Designing an antibody Fv against a Bacillaceae IstB-like protein

The target is an IstB-like ATP-binding domain-containing protein from Bacillaceae, possibly a single domain of it: MKQVIDTYCESLKLSTIQSEWRTLTKEASKDNTPYHAFLEKLLEMENQARIERSRQTLLKLARLPFRKTLDTFMTLSIFF

The starting Fv, with its heavy chain (HC) and light chain (LC) each numbered sequentially: VH: QVQLQQSGAELARPGASVKLSCKASGYTFTKYQMNWVKQRTGQGLEWIGEINTQSGNAYYNEKFKGKATLTADKSSSTAYMQLSSLTSEDSAVYFCTRGYSSTSSDADYLAYWGQGTLVTVSA VL: QAVVTQESALTTSPGETVTLTCRSSTGAVTEDNDPNWVQEKPDHLFTGLIGGTSNRLPGVPARFSGSLIGDKAALTITGAQTEDEAIYFCALDTDPDTVFGGGTKLTVL

This is the structural model for those sequences.
């Protein structure tokens, strides 16, 4: 059931999927998107949002030299 | 209290475009999608589409794809709908109504509606 | 595309129970269609009543209830009042689109 999707997104802390799944489901249905491609898109969106949150956190906390930001970003995204 | 305040009536000529607005107050604008609905006399209600106000992603009823363009301005808590290439078939009252929550499982879809904006297209 | 069908008009009296129905051309209405009920009063005053089949929306009187009856969504007004005279629309998620019914004009005499 569709309302269960929202409940699971909340409990699993999948905030990007929770925000976007209705629109993406509609697009996938209209475009006849293969199931695996749809799943990949949802997971990619959530992963990219987590990477960006980690990057923002790092930039707030760090006075690191700018040339090291990419390395720090990759390290934090593994753990976030 | 939740309010959706829509822009005033529009009088336009065929082939022109109009942009309608829907200013939200009384809730966090980016936590809910915004829906748009068309009402022509004698034809009931037609769902035009929805916009995720956080991401700006919109989905359209196929009938309105190319006709309607949905956007949102987070800083002013305002959703917009542009209607292009107007014809007499576009004469109607247009409503914004609050859609699904983007952050919770609340079940208050379509609970709150704007007052409507009359669009009249005449030669 | 799905067609959502409602009674065009119903008449009831104060204190009576009346049930409005909402049918889909594509099959039985289920909870996955997310049935919603919306009231329109003069002039273009729309208010949500029921969402998710049976969930009463904020500020809606307890006399309004929603359900699935057979293959249809239903809105029941238990103890109709004269201010309930209005047009009632159902909305169904027909995947991918939300589709409104034609509306039922309820007269309370």
């Amino acid at each position: 059931m569709k309302q269960v999707i929202d409940t699971y997104c909340e409990s699993l802390k999948l905030s990007t999927i929770q925000s976007e799944w209705r629109t993406l489901t509609k697009e996938a249905s209209k475009d006849n998107t293969p199931y695996h491609a749809f799943l990949e898109k949802l997971l990619e969106m959530e992963n990219q949002a987590r990477i960006e949150r980690s990057r923002q956190t790092l930039l707030k906390l760090a006075r690191l030299p700018f040339r090291k930001t990419l390395d720090t970003f990759m390290t934090l995204s593994i753990f976030f | 209290q939740v309010q959706l305040q829509q822009s005033g009536a529009e009088l336009a000529r065929p082939g022109a475009s109009v942009k309608l607005s829907c200013k939200a107050s009384g809730y966090t604008f980016t936590k809910y999608q915004m829906n748009w609905v068309k009402q022509r006399t004698g034809q009931g209600l037609e769902w035009i589409g929805e916009i995720n106000t956080q991401s700006g992603n919109a989905y359209y009823n196929e009938k309105f794809k190319g006709k309607a363009t949905l956007t949102a301005d987070k800083s002013s808590s305002t959703a917009y709908m542009q209607l292009s290439s107007l014809t007499s078939e576009d004469s109607a009252v247009y409503f914004c109504t609050r859609g699904y929550s983007s952050t919770s499982s609340d079940a208050d879809y379509l609970a709150y509606w704007g007052q409507g904006t009359l669009v009249t297209v005449s030669a | 595309q799905a067609v959502v069908t409602q009674e065009s008009a119903l008449t009831t009296s104060p204190g009576e129970t009346v049930t409005l129905t909402c049918r889909s051309s594509t099959g039985a209405v289920t909870e996955d269609n997310d049935p919603n009920w919306v009231q329109e009063k003069p002039d273009h005053l729309f208010t949500g009543l029921i969402g998710g089949t049976s969930n009463r929306l904020p500020g809606v009187p307890a006399r309004f209830s929603g359900s699935l009856i057979g293959d249809k969504a239903a809105l029941t007004i238990t103890g109709a009042q004269t201010e309930d005279e209005a047009i009632y629309f159902c909305a169904l998620d027909t995947d991918p689109d939300t589709v409104f019914g034609g509306g039922t004009k309820l007269t309370v005499l």

All structures and outcomes here come from a computational model and, however plausible, have not been verified by measurement.

The first variant, HC N57S, leaves predicted affinity about the same. The starting design, our incumbent, has no reliable pose, so there are no old contacts to compare. In the variant, this small CDR-H2 serine only grazes target Thr23 and Glu27.

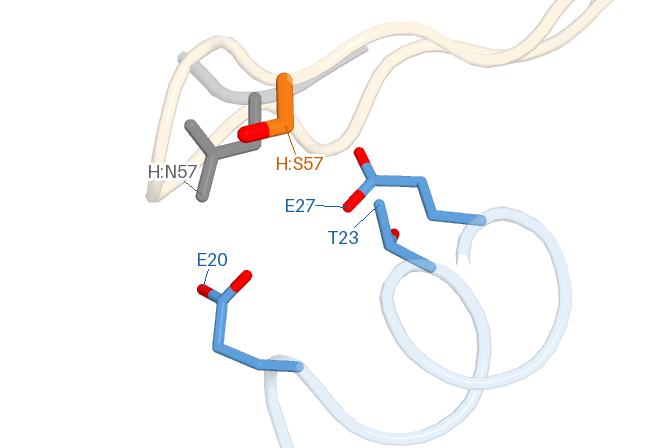
HC N57S near target Glu20, Thr23 and Glu27, with the old side chain gray, the new one orange and the target's residues blue. These views use one predicted model apiece and draw its polar contacts as dashes; the discussion ignores those that don't recur across predictions.

HC Y100H/T103I with LC D93E comes out level with the incumbent in the prediction. In CDR-H3, His100 rests against target Arg22, while Ile103 brushes target Glu10 and Gln18. LC Glu93 forms a salt bridge with target Lys2. These contacts are chemically sensible but bring no net gain, and the mutations are dropped.

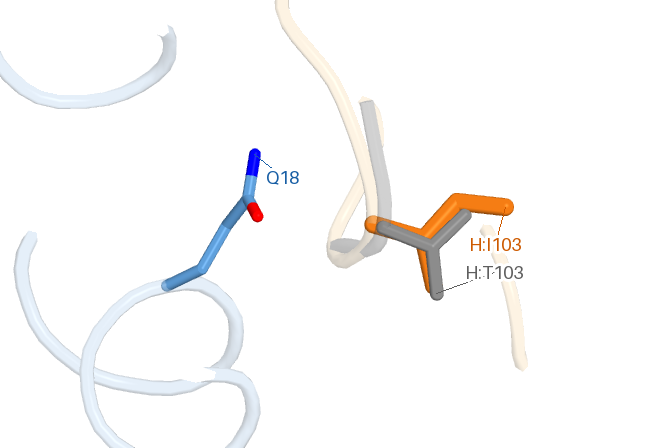
HC T103I beside target Gln18.

HC S55N/Y100R underperforms in silico. The model places neither this variant nor the incumbent with confidence, so contacts cannot explain the result. The starting design stays.

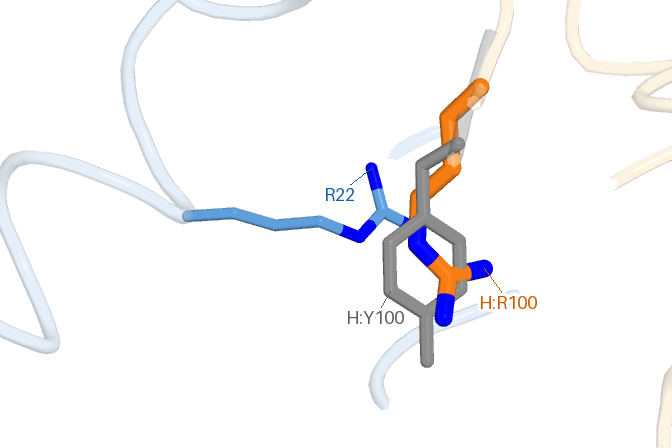
HC Y100R beside target Arg22.

With HC N57R, predicted affinity is higher. Where the asparagine had no dependable placement, Arg57 forms a salt bridge with target Glu20 and lies against target Thr23 and Leu24. Arginine offers both a charged tip and a long stem that can pack, which probably outweighs the nearby positive charge of target Lys41. This variant becomes the incumbent.

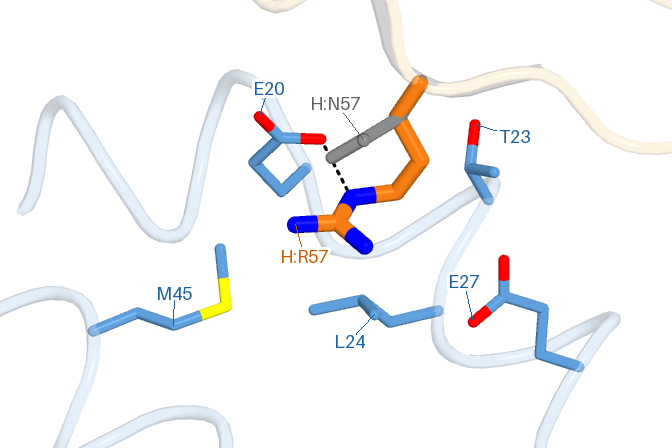
HC N57R with target Glu20, Thr23, Leu24, Glu27 and Met45.

HC Q54K/R57N/A107Y comes out behind in the prediction. Position 57 gives up its salt bridge and packing, leaving only faint contact with target Glu20 and Thr23. Two previously unengaged positions now reach the target: HC Lys54 skims Ser19 and HC Tyr107 leans on Gln3. Hydrogen bonds from HC Glu50 to target Thr23 and from HC Asn52 to target Ser19 also disappear. Losing the arginine is the likeliest cause, though the three mutations are not separated here.

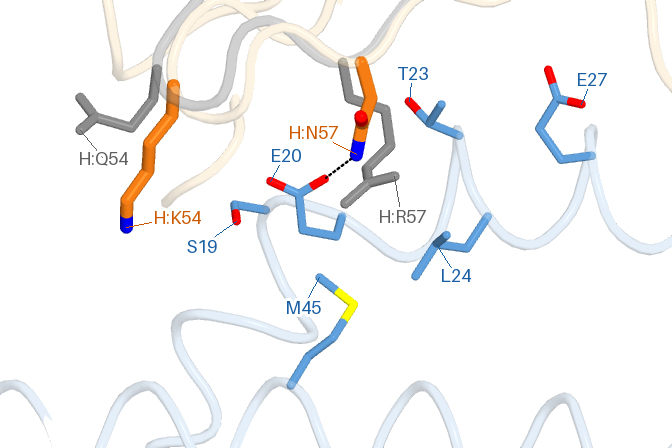
HC R57N and Q54K with target Ser19, Glu20, Thr23, Leu24 and Glu27.

For HC T103D, predicted affinity is lower. Thr103 makes a backbone hydrogen bond to target Gln18, whereas Asp103 hardly reaches Gln18 or target Asp6. HC Ser101 and Ser102 gain backbone bonds to target Arg22 and Gln18, but Ser102 loses its hold on target Ser19, and HC Ser105 its bond to target Glu10. A negative charge near this acidic patch may push the loop into a poorer arrangement.

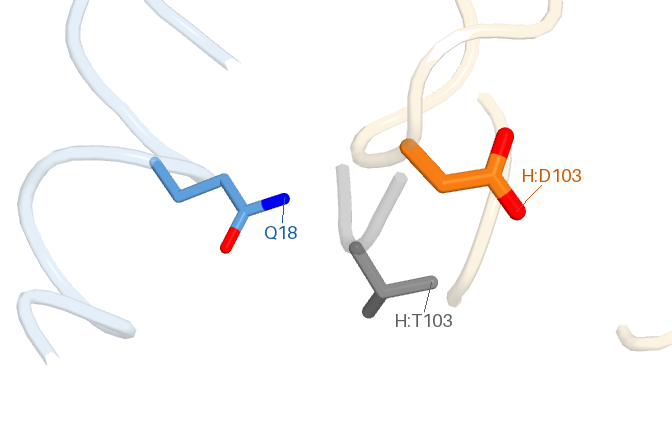
HC T103D beside target Gln18.

HC S55H underperforms the incumbent in silico. Ser55 hydrogen-bonds to target Glu20, the partner of HC Arg57, and with histidine the model no longer finds a trustworthy pose. A small hydroxyl side chain seems to fit where a bulky ring does not.

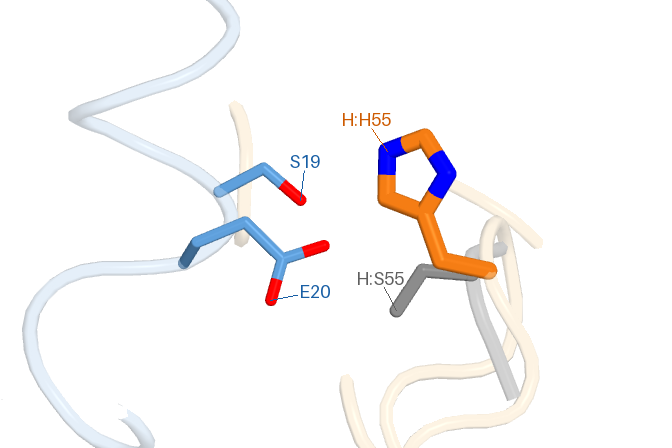
HC S55H near target Ser19 and Glu20.

The CDR-H3 variant HC Y100P/S102N/T103V comes out behind in the prediction. Pro100 still packs against target Arg22, Asn102 keeps the packing and backbone bond with target Ser19, and Val103 keeps the backbone bond to target Gln18. The visible loss is elsewhere, in the hydrogen bond from HC Gln33 to target Thr23. The contacts do not reveal which mutation is responsible.

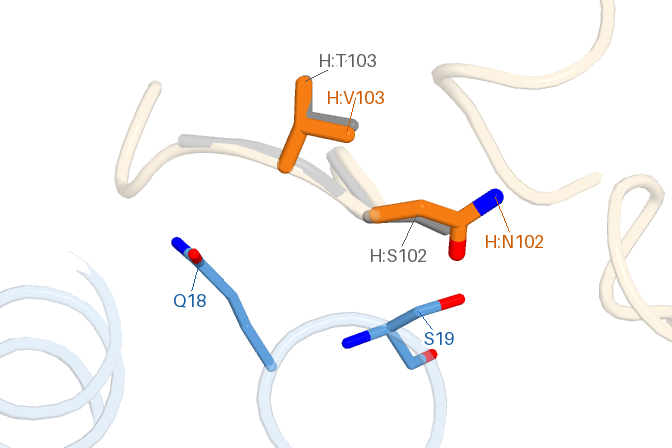
HC S102N and T103V with target Gln18 and Ser19.

HC Y100H with LC D34E outperforms the incumbent in silico. Tyr100 only packs against target Arg22, while His100 adds a hydrogen bond. LC Asp34 has no stable contact, but Glu34, one carbon longer, forms a salt bridge with that same arginine and packs against target Lys2. Both chains now give Arg22 a polar partner. The credit cannot be divided, and both mutations are carried forward.

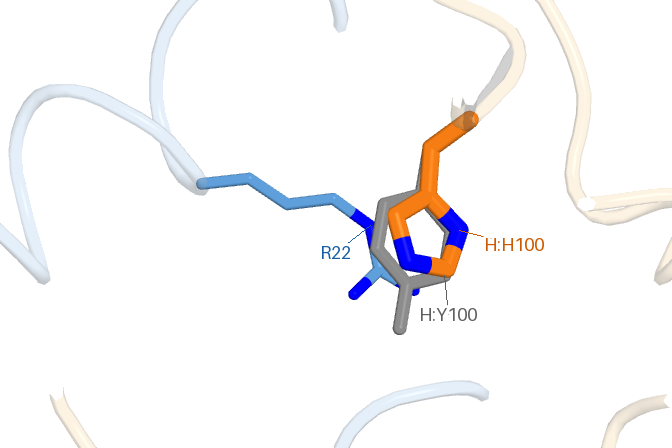
HC Y100H beside target Arg22.

Predicted affinity with HC S105G is lower. Ser105 sits against target Asp6 and makes a backbone hydrogen bond to target Glu10. Glycine keeps neither, and the backbone pairing of HC Ser102 with target Ser19 goes too. Its flexibility may loosen the loop, which would explain how removing a side chain costs backbone bonds.

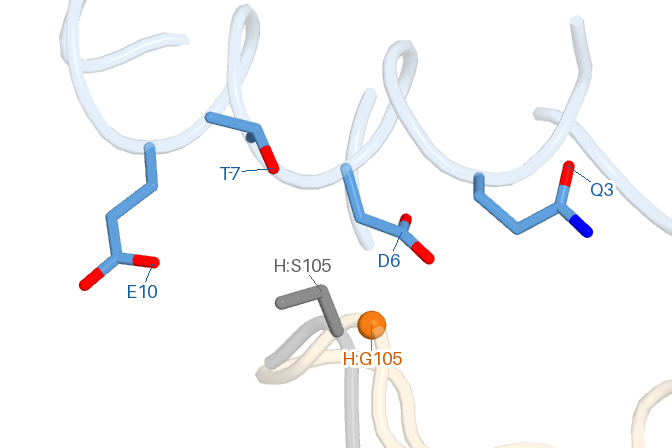
HC S105G with target Gln3, Asp6, Thr7 and Glu10.

HC R57N/H100I falls far behind in the prediction. It replaces both the arginine that pairs with target Glu20 and the histidine that bonds to target Arg22, and no reliable pose remains. Asparagine lacks the charge and reach of arginine, and isoleucine's side chain cannot hydrogen-bond, so two anchors are probably weakened at once.

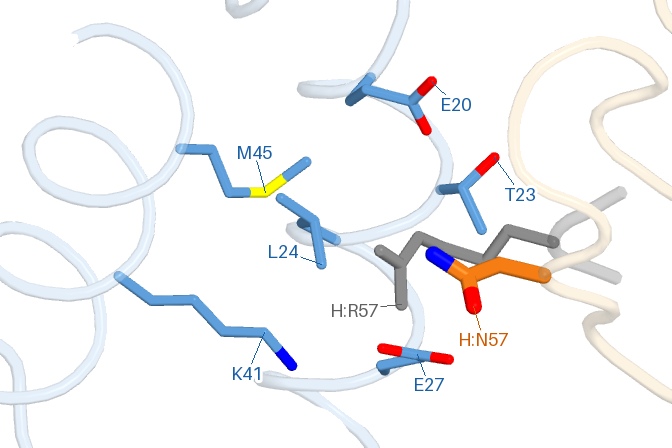
HC R57N with target Glu20, Thr23, Leu24 and Lys41.

For HC A58S/Y59R with LC T98I, predicted affinity is far lower. HC position 58 is marginal before and after, and LC position 98 stays out of steady contact. HC Tyr59 spans target Lys26, Glu27 and Lys30, whereas Arg59 packs against Thr23 and Lys26. HC Gln33 and Glu50 lose their hydrogen bonds to target Thr23, and Glu50 its packing on Lys26. New salt bridges from LC Asp93 and Asp95 to Lys26 do not compensate. Trading a broad ring for a positive charge in this lysine-rich area is the main suspect, although it is not tested alone.

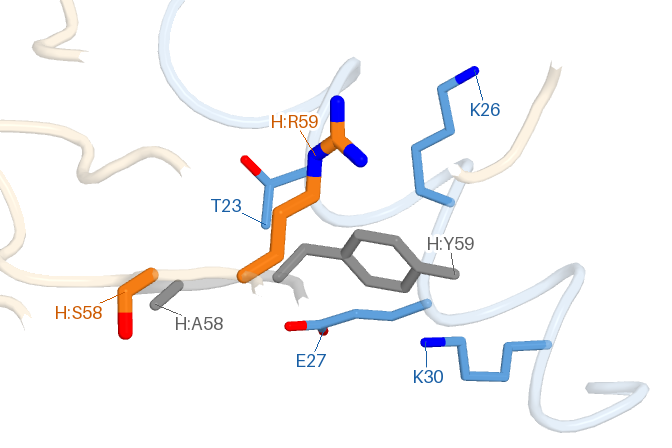
HC Y59R and A58S with target Thr23, Lys26, Glu27 and Lys30.

On its own, HC R57N underperforms in silico. Asn57 manages a hydrogen bond to target Glu20 but loses the salt bridge and the packing against target Thr23 and Leu24. The drop is smaller than for HC R57N/H100I on the same incumbent, suggesting that the isoleucine carries a cost of its own there.

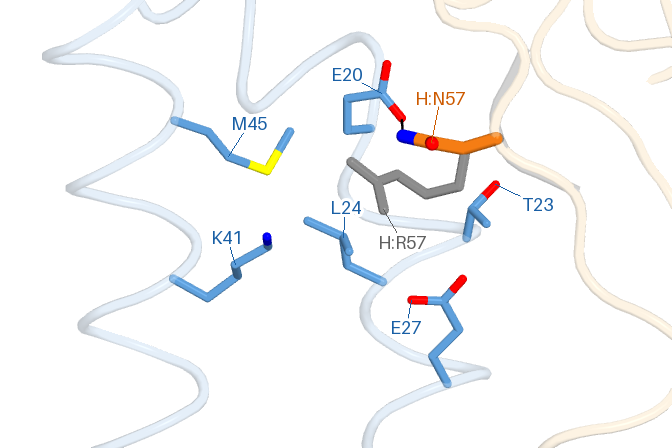
HC R57N with target Glu20, Thr23, Leu24 and Glu27.

HC Q33Y/A107Y with LC D95E comes out ahead in the prediction. In CDR-H1, Gln33 hydrogen-bonds to target Thr23; Tyr33 instead packs against it and bonds to the backbone of target Ser19. HC Glu50 likewise switches from bonding to packing at Thr23. HC Tyr107 reaches target Gln3, which alanine does not, and HC Asp106 gains a backbone bond there. LC Asp95 only grazes target Ser29, while Glu95 forms a salt bridge with target Lys2. Longer side chains seem to close gaps, and all three enter the incumbent with the credit shared.

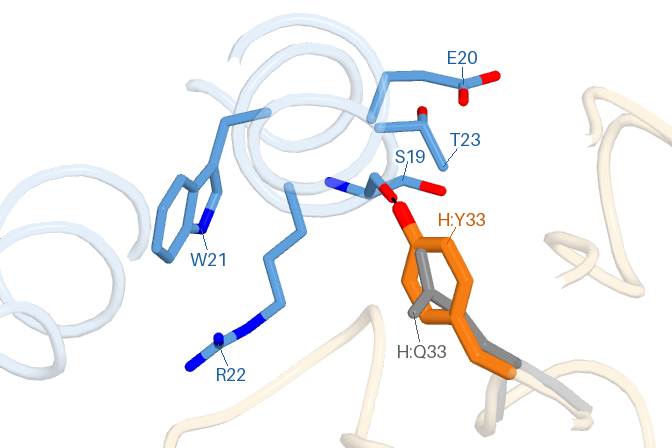
HC Q33Y with target Ser19, Glu20, Trp21, Arg22 and Thr23.

HC Y107F leaves predicted affinity essentially unchanged. Phenylalanine packs against target Gln3 as tyrosine does, so the hydroxyl appears dispensable. LC Asp32 loses its packing on target Lys2 without an evident penalty. The incumbent keeps Tyr107.

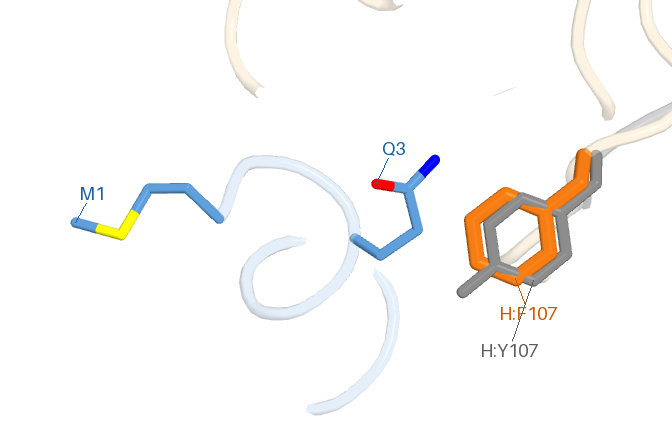
HC Y107F near target Met1 and Gln3.

The best design overall carries HC Q33Y/N57R/Y100H/A107Y and LC D34E/D95E. It has a confidently modelled interface and comes out far ahead of the start in the prediction.

Its sequence is: VH: QVQLQQSGAELARPGASVKLSCKASGYTFTKYYMNWVKQRTGQGLEWIGEINTQSGRAYYNEKFKGKATLTADKSSSTAYMQLSSLTSEDSAVYFCTRGHSSTSSDYDYLAYWGQGTLVTVSA VL: QAVVTQESALTTSPGETVTLTCRSSTGAVTEDNEPNWVQEKPDHLFTGLIGGTSNRLPGVPARFSGSLIGDKAALTITGAQTEDEAIYFCALDTEPDTVFGGGTKLTVL

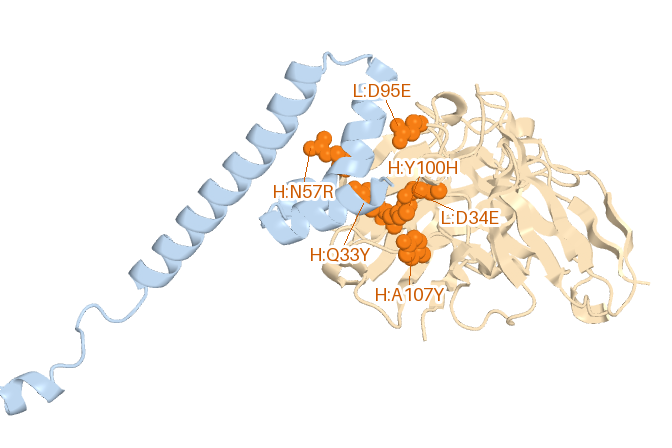
The whole final complex, with the target pale blue, the binder pale orange and the side chains that differ from the start as orange spheres.

The predictions favor a binder that grips the target's helical stretch from Gln18 to Lys30 and also reaches its N-terminus. The clearest preference is a long, positive arginine at HC 57, pairing with target Glu20 and covering Thr23 and Leu24, supported by a small hydrogen-bonding serine at HC 55. In CDR-H3, the model prefers serine to glycine at 105 and an uncharged threonine to aspartate at 103, while either tyrosine or phenylalanine at 107 suits target Gln3.

Other preferences rest on combined mutations and are less certain. Target Arg22 is well served by histidine at HC 100 and glutamate at LC 34, and target Lys2 by the acidic LC Asp93 and Glu95. Tyrosines at HC 33 and 59 cover target Thr23 and the Lys26 to Lys30 surface, where HC Glu50 and Glu62 also supply salt bridges. The predictions argue against shortening HC 57, putting a bulky ring at HC 55, or adding negative charge or flexibility at HC 103 and 105 respectively. More tentatively, they disfavor isoleucine at HC 100 and a positive charge at HC 59.